# A nanobody against hydroxymyristoyl-ACP dehydratase, mutant by mutant

The target was a hydroxymyristoyl-ACP dehydratase from Bacteroidota, a type of enzyme involved in bacterial fatty acid synthesis. The sequence used may represent a single domain. The site combined one face of a helix, a neighbouring strand and several loops, and the binder was a nanobody of 126 residues.

Target sequence: MGIFEKALISGDELLEYIPQRCPFVMVDSYYGKRELSSFTGLTVRDGNVLTDGNLFSESGLIEHMAQSAAVSAGVDFIARGSSVPKGFIGAVSKMKIRMLPEVGKKLNTTITEIQKFQGISLVSAKVECEDQIVAECELKIFLQENE

Starting nanobody: QVQLVESGGGLVQAGGSLRLSCAVSGRTGSITAMGWFRQAPGKEREFVAGINWENGKTYVADSAKGRFTISRDNAKNSVYLQMDSLKPEDTALYYCAANSLPYDPDEDTYLVQLYWGQGTQVTVSS

The predicted pose of the binder on its target:
């Protein structure tokens, strides 16, 4: 079974890991983690507020990568015995967008930890659609703790 | 950097109408989408209506279709929710929200931001 075939966390369960609510939610699936890489997904829908003319927008892709990194960090945070984070701060750099996915397409996203230092995670994100890379970036993610 | 202030809530009888306003101030040039959400006591916050900031496309939750309309006044940096045919079930605290992606060209960095207003109460009596 491929890594992107069955989500471990999906739909409303994901809302416990991010502050966004529909239609601002740009991630709908978490498939787990292997070593330093976490795997997320999104099926692009016309009800998603960041679509434009049957395409998922550049801002939608940026949000998707940031929310994917936040979900991935949040899952790890809870797995280590911490409470669910209150929110996150995300800074996205080195953005490369190769194409905009169409409504109906499934995005498969890999979040890879590059470095972690005192609560800040530097990660890379790679978004694929139909085995083609559509977007990449680096992100700095800082989770806001609840205690 | 973005502030959202809701107004226009109040008490109304079933079948009546209200218009909510959300005044947007601060660094508004980076807003990508805005929306209205509501939360009744003891319930989860739920989506009501949204608008894509770039192309103006609107989205309305099924529970509000045909009754509620979201609109934008570009000149006033304001978003409105026109609520018609109100039902007691529409009673809730209504929040405005904004998604923003400001870009810093010196750092080549986008900052991912979500803003909420304080809410305005809508009460629909039988």
């Amino acid at each position: 079974m491929g890594i992107f075939e069955k989500a471990l966390i999906s739909g409303d369960e994901l809302l416990e890991y991010i502050p966004q609510r529909c239609p601002f939610v740009m991630v709908d699936s978490y498939y787990g983690k292997r070593e330093l890489s976490s795997f997320t997904g999104l099926t692009v829908r016309d009800g998603n507020v960041l679509t434009d003319g049957n395409l998922f927008s550049e801002s939608g892709l940026i949000e998707h990568m940031a929310q994917s990194a936040a979900v991935s960090a949040g899952v790890d945070f809870i797995a280590r015995g911490s409470s669910v984070p209150k929110g996150f701060i995300g800074a996205v750099s080195k953005m490369k967008i190769r194409m905009l996915p169409e409504v109906g397409k499934k995005l498969n996203t890999t979040i890879t930890e590059i470095q972690k230092f005192q609560g800040i995670s530097l990660v890379s994100a790679k978004v694929e659609c139909e085995d083609q890379i559509v977007a990449e970036c680096e992100l700095k993610i800082f989770l806001q703790e609840n205690e | 950097q973005v502030q959202l202030v809701e107004s226009g809530g109040g008490l109304v009888q079933a079948g009546g109408s209200l218009r909510l306003s959300c005044a947007v101030s601060g660094r508004t040039g980076s807003i990508t989408a805005m929306g209205w959400f509501r939360q009744a006591p003891g319930k989860e916050r739920e989506f009501v209506a949204g608008i894509n900031w770039e192309n103006g496309k609107t989205y309305v939750a099924d529970s509000a279709k045909g009754r509620f309309t979201i609109s934008r006044d570009n000149a006033k940096n304001s978003v409105y929710l026109q609520m018609d045919s109100l039902k007691p079930e529409d009673t809730a605290l209504y929040y405005c929200a904004a998604n923003s992606l400001p870009y810093d060209p010196d750092e080549d960095t986008y900052l991912v931001q979500l803003y909420w207003g304080q809410g305005t109460q809508v009460t629909v009596s039988s």

Residues are numbered sequentially along each chain, without an antibody numbering scheme. Every structure here was computed rather than measured, as was every gain, loss or lack of change.

In the starting model, the nanobody's third binding loop, CDR3, lay against the target helix (Ser59, Ile62, Glu63, Ala66) and formed backbone hydrogen bonds with the target strand at Gly90 and Val92. CDR2 met the target loop from Gly47 to Asp52, while CDR1, CDR3 and the framework shared the target loop from Pro19 to Phe24. Each mutant was built from and compared with the best design up to that point, called the template. All mutations were in the nanobody.

## 1. Ala33 to Val

Changing Ala33 to Val in CDR1 left predicted binding essentially unchanged. Alanine already touched the target's Phe24 and Val49, and the larger valine reached Leu50 as well. The nanobody's Asn55 also gained a hydrogen bond to the backbone of target Thr51. This hydrophobic patch seemed to have room for a branched side chain, but the extra contacts brought no clear advantage, and the template kept alanine.

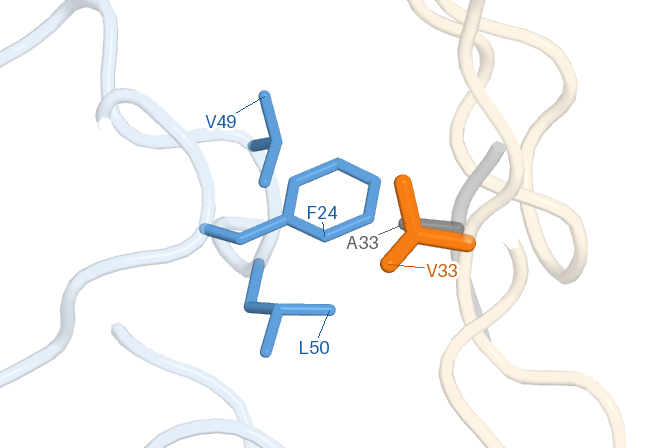
Ala33 to Val beside target Phe24, Val49 and Leu50, with the old side chain in gray, the new one in orange and target residues in blue. Each close-up shows one of several predicted models, with close polar atoms joined by dashes; only those that persist from model to model count as bonds in the text.

## 2. Gln113 to Gly

Mutating Gln113 to Gly in CDR3 was predicted to weaken binding. Neither residue made lasting contact with the target. Elsewhere, the nanobody's Lys57 gained a hydrogen bond to the backbone of target Asp46, and framework Phe37 lost touch with target Cys22. These shifts offered no clear explanation, although glycine may have made the loop too flexible. Glutamine stayed.

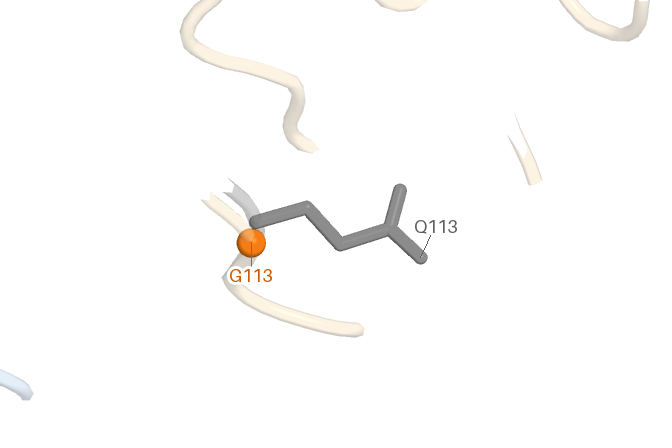
Gln113 to Gly, with no target residue near enough to be drawn.

## 3. Ala33 to Gly, Leu101 to Glu and Tyr110 to Phe

The mutant combining Ala33 to Gly, Leu101 to Glu and Tyr110 to Phe ranked far lower. It could not be placed reliably on the target, so only the old contacts were informative. Ala33 had touched target Phe24 and Val49. In CDR3, Leu101 had rested against target Ser59 and Ile62, and Tyr110 had met Ile62 while forming a backbone hydrogen bond with target Val92.

Together the mutations removed a methyl group from a hydrophobic patch, put a negative charge near the target's Glu58 and Glu63, and deleted a hydroxyl group. Any of these could have contributed, and none was kept.

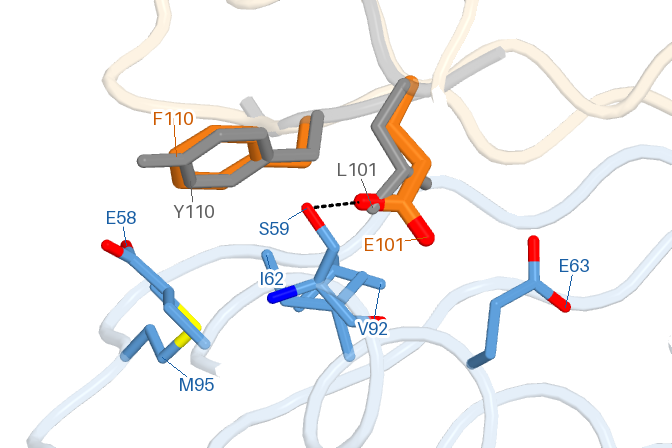
Tyr110 to Phe and Leu101 to Glu near target Glu58, Ser59, Ile62, Glu63, Val92 and Met95.

## 4. Tyr59 to Phe

With Tyr59 changed to Phe in CDR2, the mutant ranked about level with the template. Both rings lay against the target's Gly47, Asn48 and Val49. Since phenylalanine differs from tyrosine only in lacking the hydroxyl, that group appeared to add little in this setting. The template retained tyrosine.

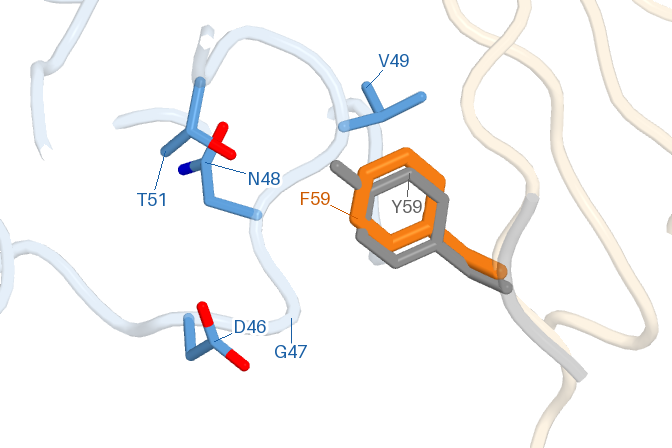
Tyr59 to Phe alongside target Asp46, Gly47, Asn48, Val49 and Thr51.

## 5. Asn99 to Phe

Replacing Asn99 with Phe in CDR3 was predicted to diminish binding. Asparagine had touched target Phe24 and formed a hydrogen bond with target Glu63. Phenylalanine contacted both and reached target Gln20, but could not make that bond.

The surroundings shifted too. Framework Phe47 gained contact with target Phe24, while the nanobody's Leu114 lost it and Phe37 lost target Cys22. One reading was that the large, rigid ring displaced its neighbours. The mutation was dropped.

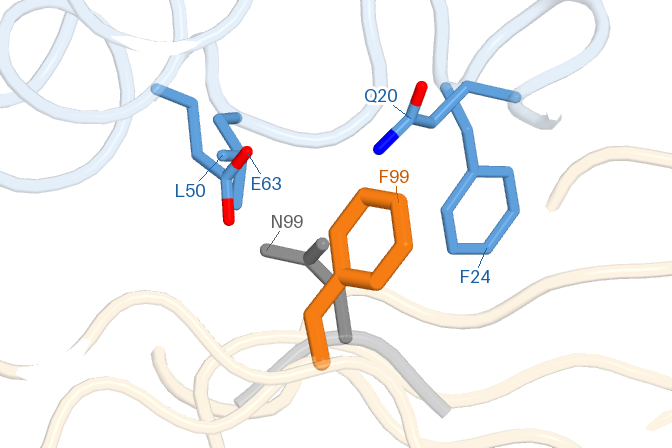
Asn99 to Phe among target Gln20, Phe24, Leu50 and Glu63.

## 6. Tyr110 to Met

The Tyr110 to Met mutant underperformed in silico by a wide margin. Methionine preserved both the contact with target Ile62 and the backbone hydrogen bond with target Val92, and the only contact lost was between the nanobody's Thr109 and target Ala91. That hardly accounted for so large a drop. A flexible chain may have filled the space between helix and strand less well than a flat ring. Tyrosine remained.

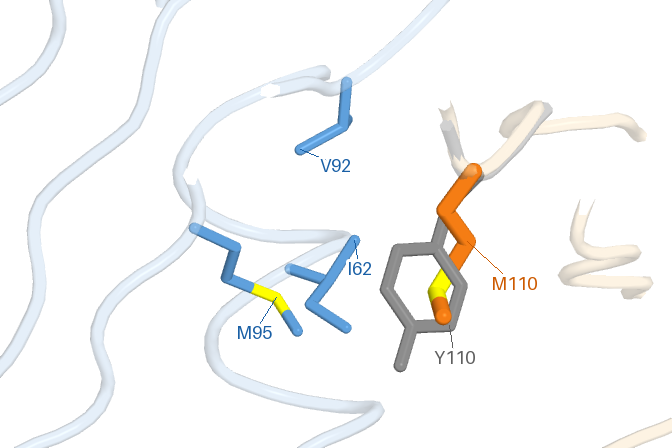
Tyr110 to Met next to target Ile62, Val92 and Met95.

## 7. Asn99 to Leu

Changing Asn99 to Leu was predicted to strengthen binding. Leucine gave up the hydrogen bond to target Glu63 but lay against both that residue and target Phe24. The nanobody's Lys57 gained a salt bridge with target Asp46, while Ala33 lost contact with target Phe24.

Leucine and phenylalanine both sacrificed the hydrogen bond, so its loss alone could not explain mutant 5. The position probably favored a nonpolar side chain of moderate size. This mutant became the template.

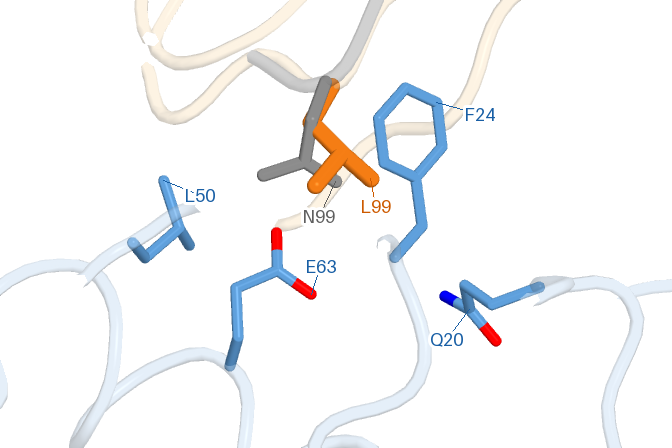
Asn99 to Leu among target Gln20, Phe24, Leu50 and Glu63.

## 8. Ala33 to Val, Leu101 to Ile and Pro102 to Ala

Together, Ala33 to Val, Leu101 to Ile and Pro102 to Ala outperformed the template in silico. Alanine at 33 had been touching only target Val49, and valine added Phe24 and Leu50. Ile101 kept leucine's contacts with target Ser59 and Ile62, while neither residue at CDR3 position 102 engaged the target consistently.

The nanobody's Gln113 picked up target Ile89. In CDR2, Lys57 lost its salt bridge, Asn52 lost a hydrogen bond to the backbone of target Thr51, and Tyr59 no longer leaned against target Asn48. Valine alone had been neutral in an earlier template, so the gain could not be assigned to any one mutation. All three were carried forward.

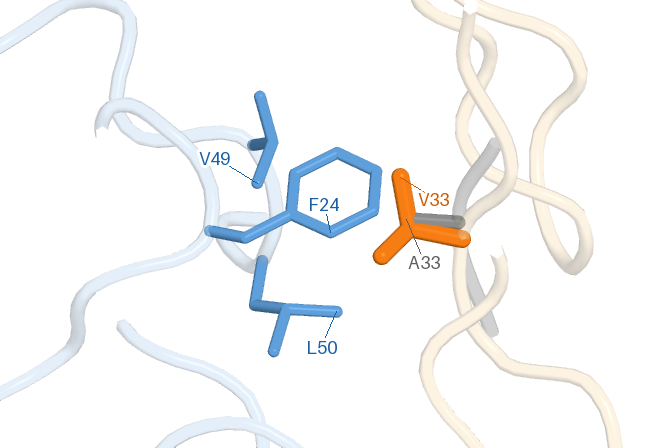
Ala33 to Val beside target Phe24, Val49 and Leu50.

## 9. Val112 to Pro

Mutating Val112 to Pro in CDR3 was predicted to boost binding. Valine had touched target Ala66 and Gly90 and formed a backbone hydrogen bond with the latter. Proline, which has no backbone NH, lost that bond and sat against target Ala66 and Val92.

The nanobody's Phe37 and Leu114 gained contact with target Pro23 and Phe24, respectively, while Leu111 and Gln113 drew back from target Ala91 and Ile89. Proline restricts the backbone and may have held the loop in a shape that suited the site. It joined the template.

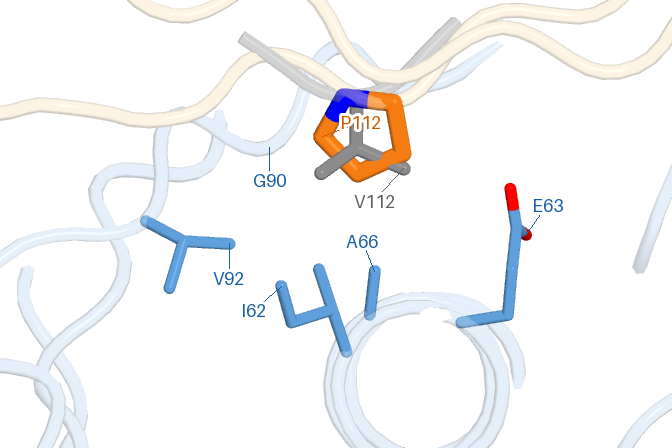
Val112 to Pro near target Ile62, Glu63, Ala66, Gly90 and Val92.

## 10. Tyr59 to Arg, Ala97 to Gly and Leu111 to Asn

Combining Tyr59 to Arg, Ala97 to Gly and Leu111 to Asn was predicted to weaken binding greatly. In the template, Tyr59 touched target Gly47 and Val49 and formed a hydrogen bond with the backbone of target Asn48. Arginine kept only Val49. In CDR3, position 97 merely grazed target Phe24 before and after, and position 111 only brushed the target strand.

The nanobody's Asn55 lost its hydrogen bond to target Asp52, although Lys57 gained one to target Thr51. Losing the aromatic ring was a plausible cause, but the other mutations could have unsettled CDR3. None was retained.

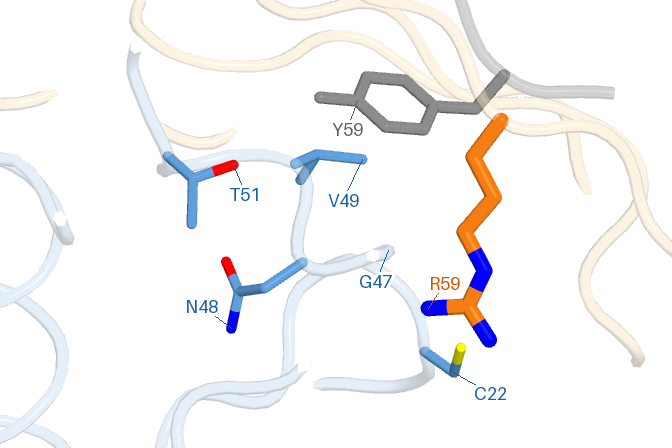
Tyr59 to Arg near target Cys22, Gly47, Asn48, Val49 and Thr51.

## 11. Val33 to Ile

Changing Val33 to Ile made no appreciable difference in silico. Isoleucine touched the same target residues, Phe24, Val49 and Leu50, and the nanobody's Tyr59 lost its hydrogen bond to the backbone of target Asn48. As in mutant 1, the patch seemed to accept extra bulk without rewarding it. The template kept valine.

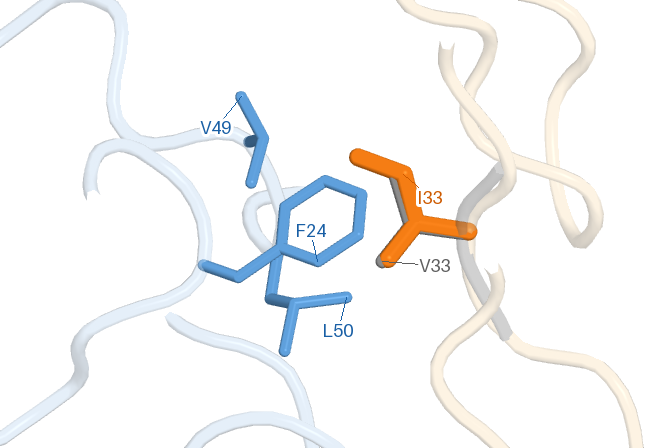
Val33 to Ile beside target Phe24, Val49 and Leu50.

## 12. Tyr110 to Gly

The Tyr110 to Gly mutant ranked far below the template, and its position on the target became uncertain. Tyrosine had been lying against target Ile62 and Met95, with its backbone bonded to target Val92. Glycine could in principle make that bond, but offered no side chain to cover the hydrophobic surface. Taken with the methionine result, this suggested that the tyrosine side chain anchored the loop, and it stayed in place.

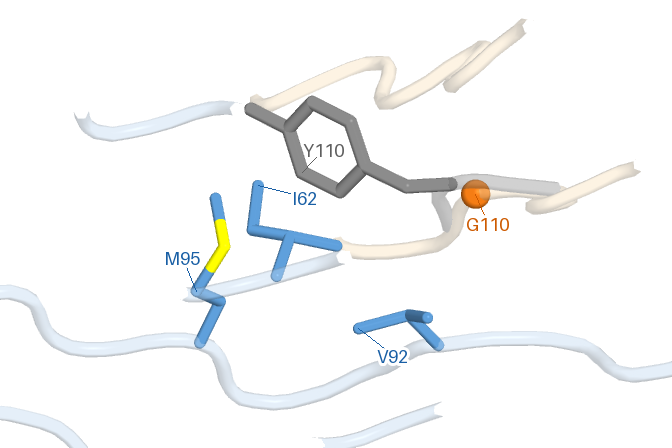
Tyr110 to Gly next to target Ile62, Val92 and Met95.

## 13. Pro112 to Leu

Replacing Pro112 with Leu was predicted to diminish binding sharply. Leucine restored the backbone hydrogen bond with target Gly90 and kept contact with target Val92, but exchanged target Ala66 for Ile62 and Glu63. Valine and leucine both made the bond, and both trailed proline. Compactness and backbone shape therefore seemed to matter more, with the longer leucine perhaps crowding the helix. Proline was kept.

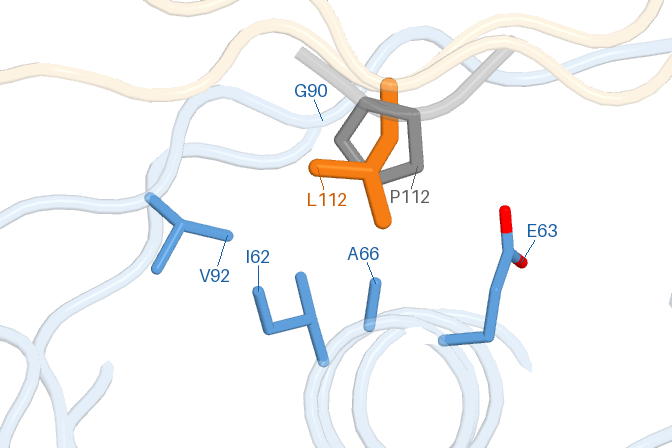
Pro112 to Leu near target Ile62, Glu63, Ala66, Gly90 and Val92.

## 14. Ala97 to Phe

With Ala97 changed to Phe, the mutant underperformed badly in silico. The ring made firm contact with target Phe24, which alanine had only skimmed. The nanobody's Phe47 also reached Phe24, and Leu111 gained target Ala91. However, Phe37 lost target Pro23, Leu99 lost target Glu63, and Tyr59 lost its hydrogen bond to target Asn48. A bulky residue at the base of CDR3 probably disrupted the surrounding fit, and the template retained alanine.

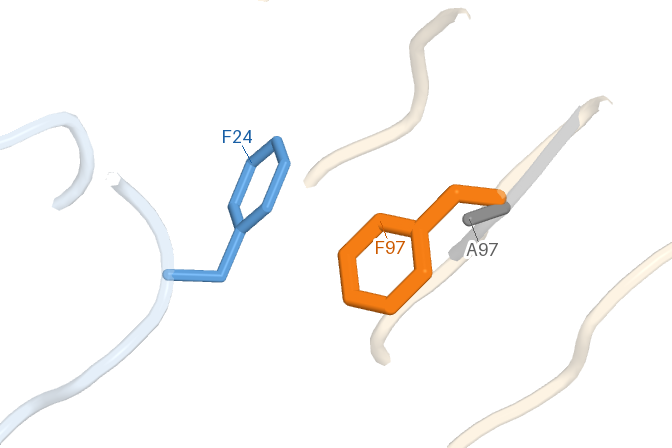
Ala97 to Phe beside target Phe24.

## 15. Thr32 to Ser, Ile101 to Leu and Tyr110 to Phe

The mutant carrying Thr32 to Ser, Ile101 to Leu and Tyr110 to Phe ranked lower. In CDR1, threonine had rested against target Ser59, whereas serine made only glancing contact with it and target Leu50. Leu101 matched isoleucine's contacts. Phe110 kept the backbone hydrogen bond with target Val92 but lost target Ile62 and Met95.

The nanobody's Leu114 also lost target Phe24, while Asn52 and Leu111 gained contacts with target Thr51 and Ala91. Looser packing may explain the decline, but phenylalanine at 110 was never tested alone and could not be singled out. The template was unchanged.

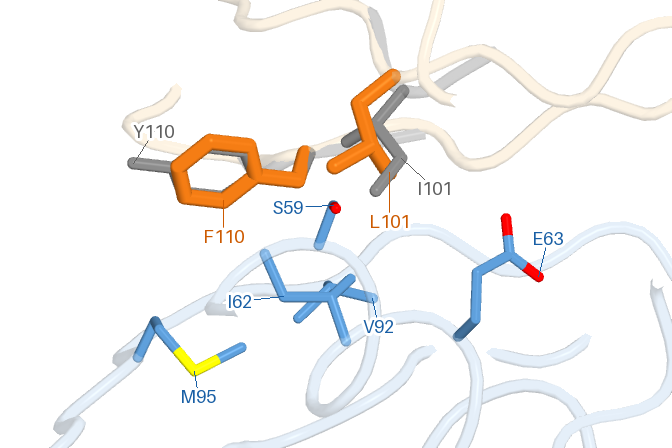
Tyr110 to Phe and Ile101 to Leu near target Ser59, Ile62, Glu63, Val92 and Met95.

## 16. Leu114 to Glu

Mutating Leu114 to Glu in CDR3 was predicted to weaken binding. Leucine had covered target Pro19, Gln20 and Phe24, but glutamate held only Gln20. The nanobody's Ala97 moved closer to target Phe24 without making up the loss. A charged group was probably a poor match for the nonpolar proline and phenylalanine rings, and leucine stayed.

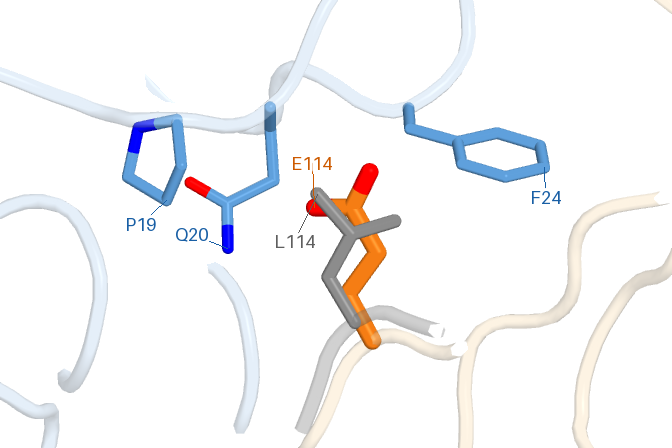
Leu114 to Glu beside target Pro19, Gln20 and Phe24.

## The final design

The best design was mutant 9, which carried Ala33 to Val, Asn99 to Leu, Leu101 to Ile, Pro102 to Ala and Val112 to Pro. It ranked far higher than the starting nanobody, and its interface was predicted with confidence.

Final nanobody: QVQLVESGGGLVQAGGSLRLSCAVSGRTGSITVMGWFRQAPGKEREFVAGINWENGKTYVADSAKGRFTISRDNAKNSVYLQMDSLKPEDTALYYCAALSIAYDPDEDTYLPQLYWGQGTQVTVSS

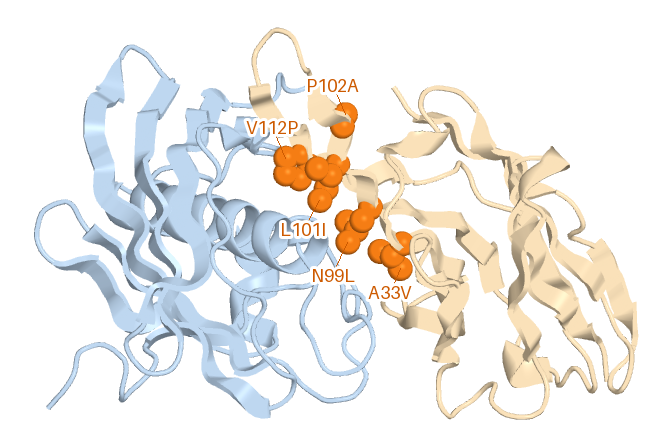
The final complex, with the target in pale blue, the nanobody in pale orange and side chains that differ from the start as orange spheres.

## What this target wants from a binder

The predictions favored nonpolar side chains of the right size around target Phe24. Leucine suited nanobody positions 99 and 114, valine and isoleucine served equally at 33, and alanine fitted at 97. Framework Phe37 and Phe47 covered the same target loop, although neither was varied.

Along the target helix and strand, the models favored Tyr110 against target Ile62 and Met95, with its backbone bonded to target Val92, and a compact Pro112 against target Ala66 and Val92. Ile101 completed this surface, though its individual benefit was unproven. At the target loop around Val49, either tyrosine or phenylalanine served at nanobody position 59, beside hydrogen bonds from the untested Asn52 and Asn55.

The substitutions to avoid, by these predictions, were phenylalanine at 97 or 99, methionine or glycine at 110, leucine at 112, glycine at 113 and glutamate at 114. More contacts did not reliably mean a better design, and both single mutations that improved predicted binding gave up a hydrogen bond, apparently in exchange for a better fit.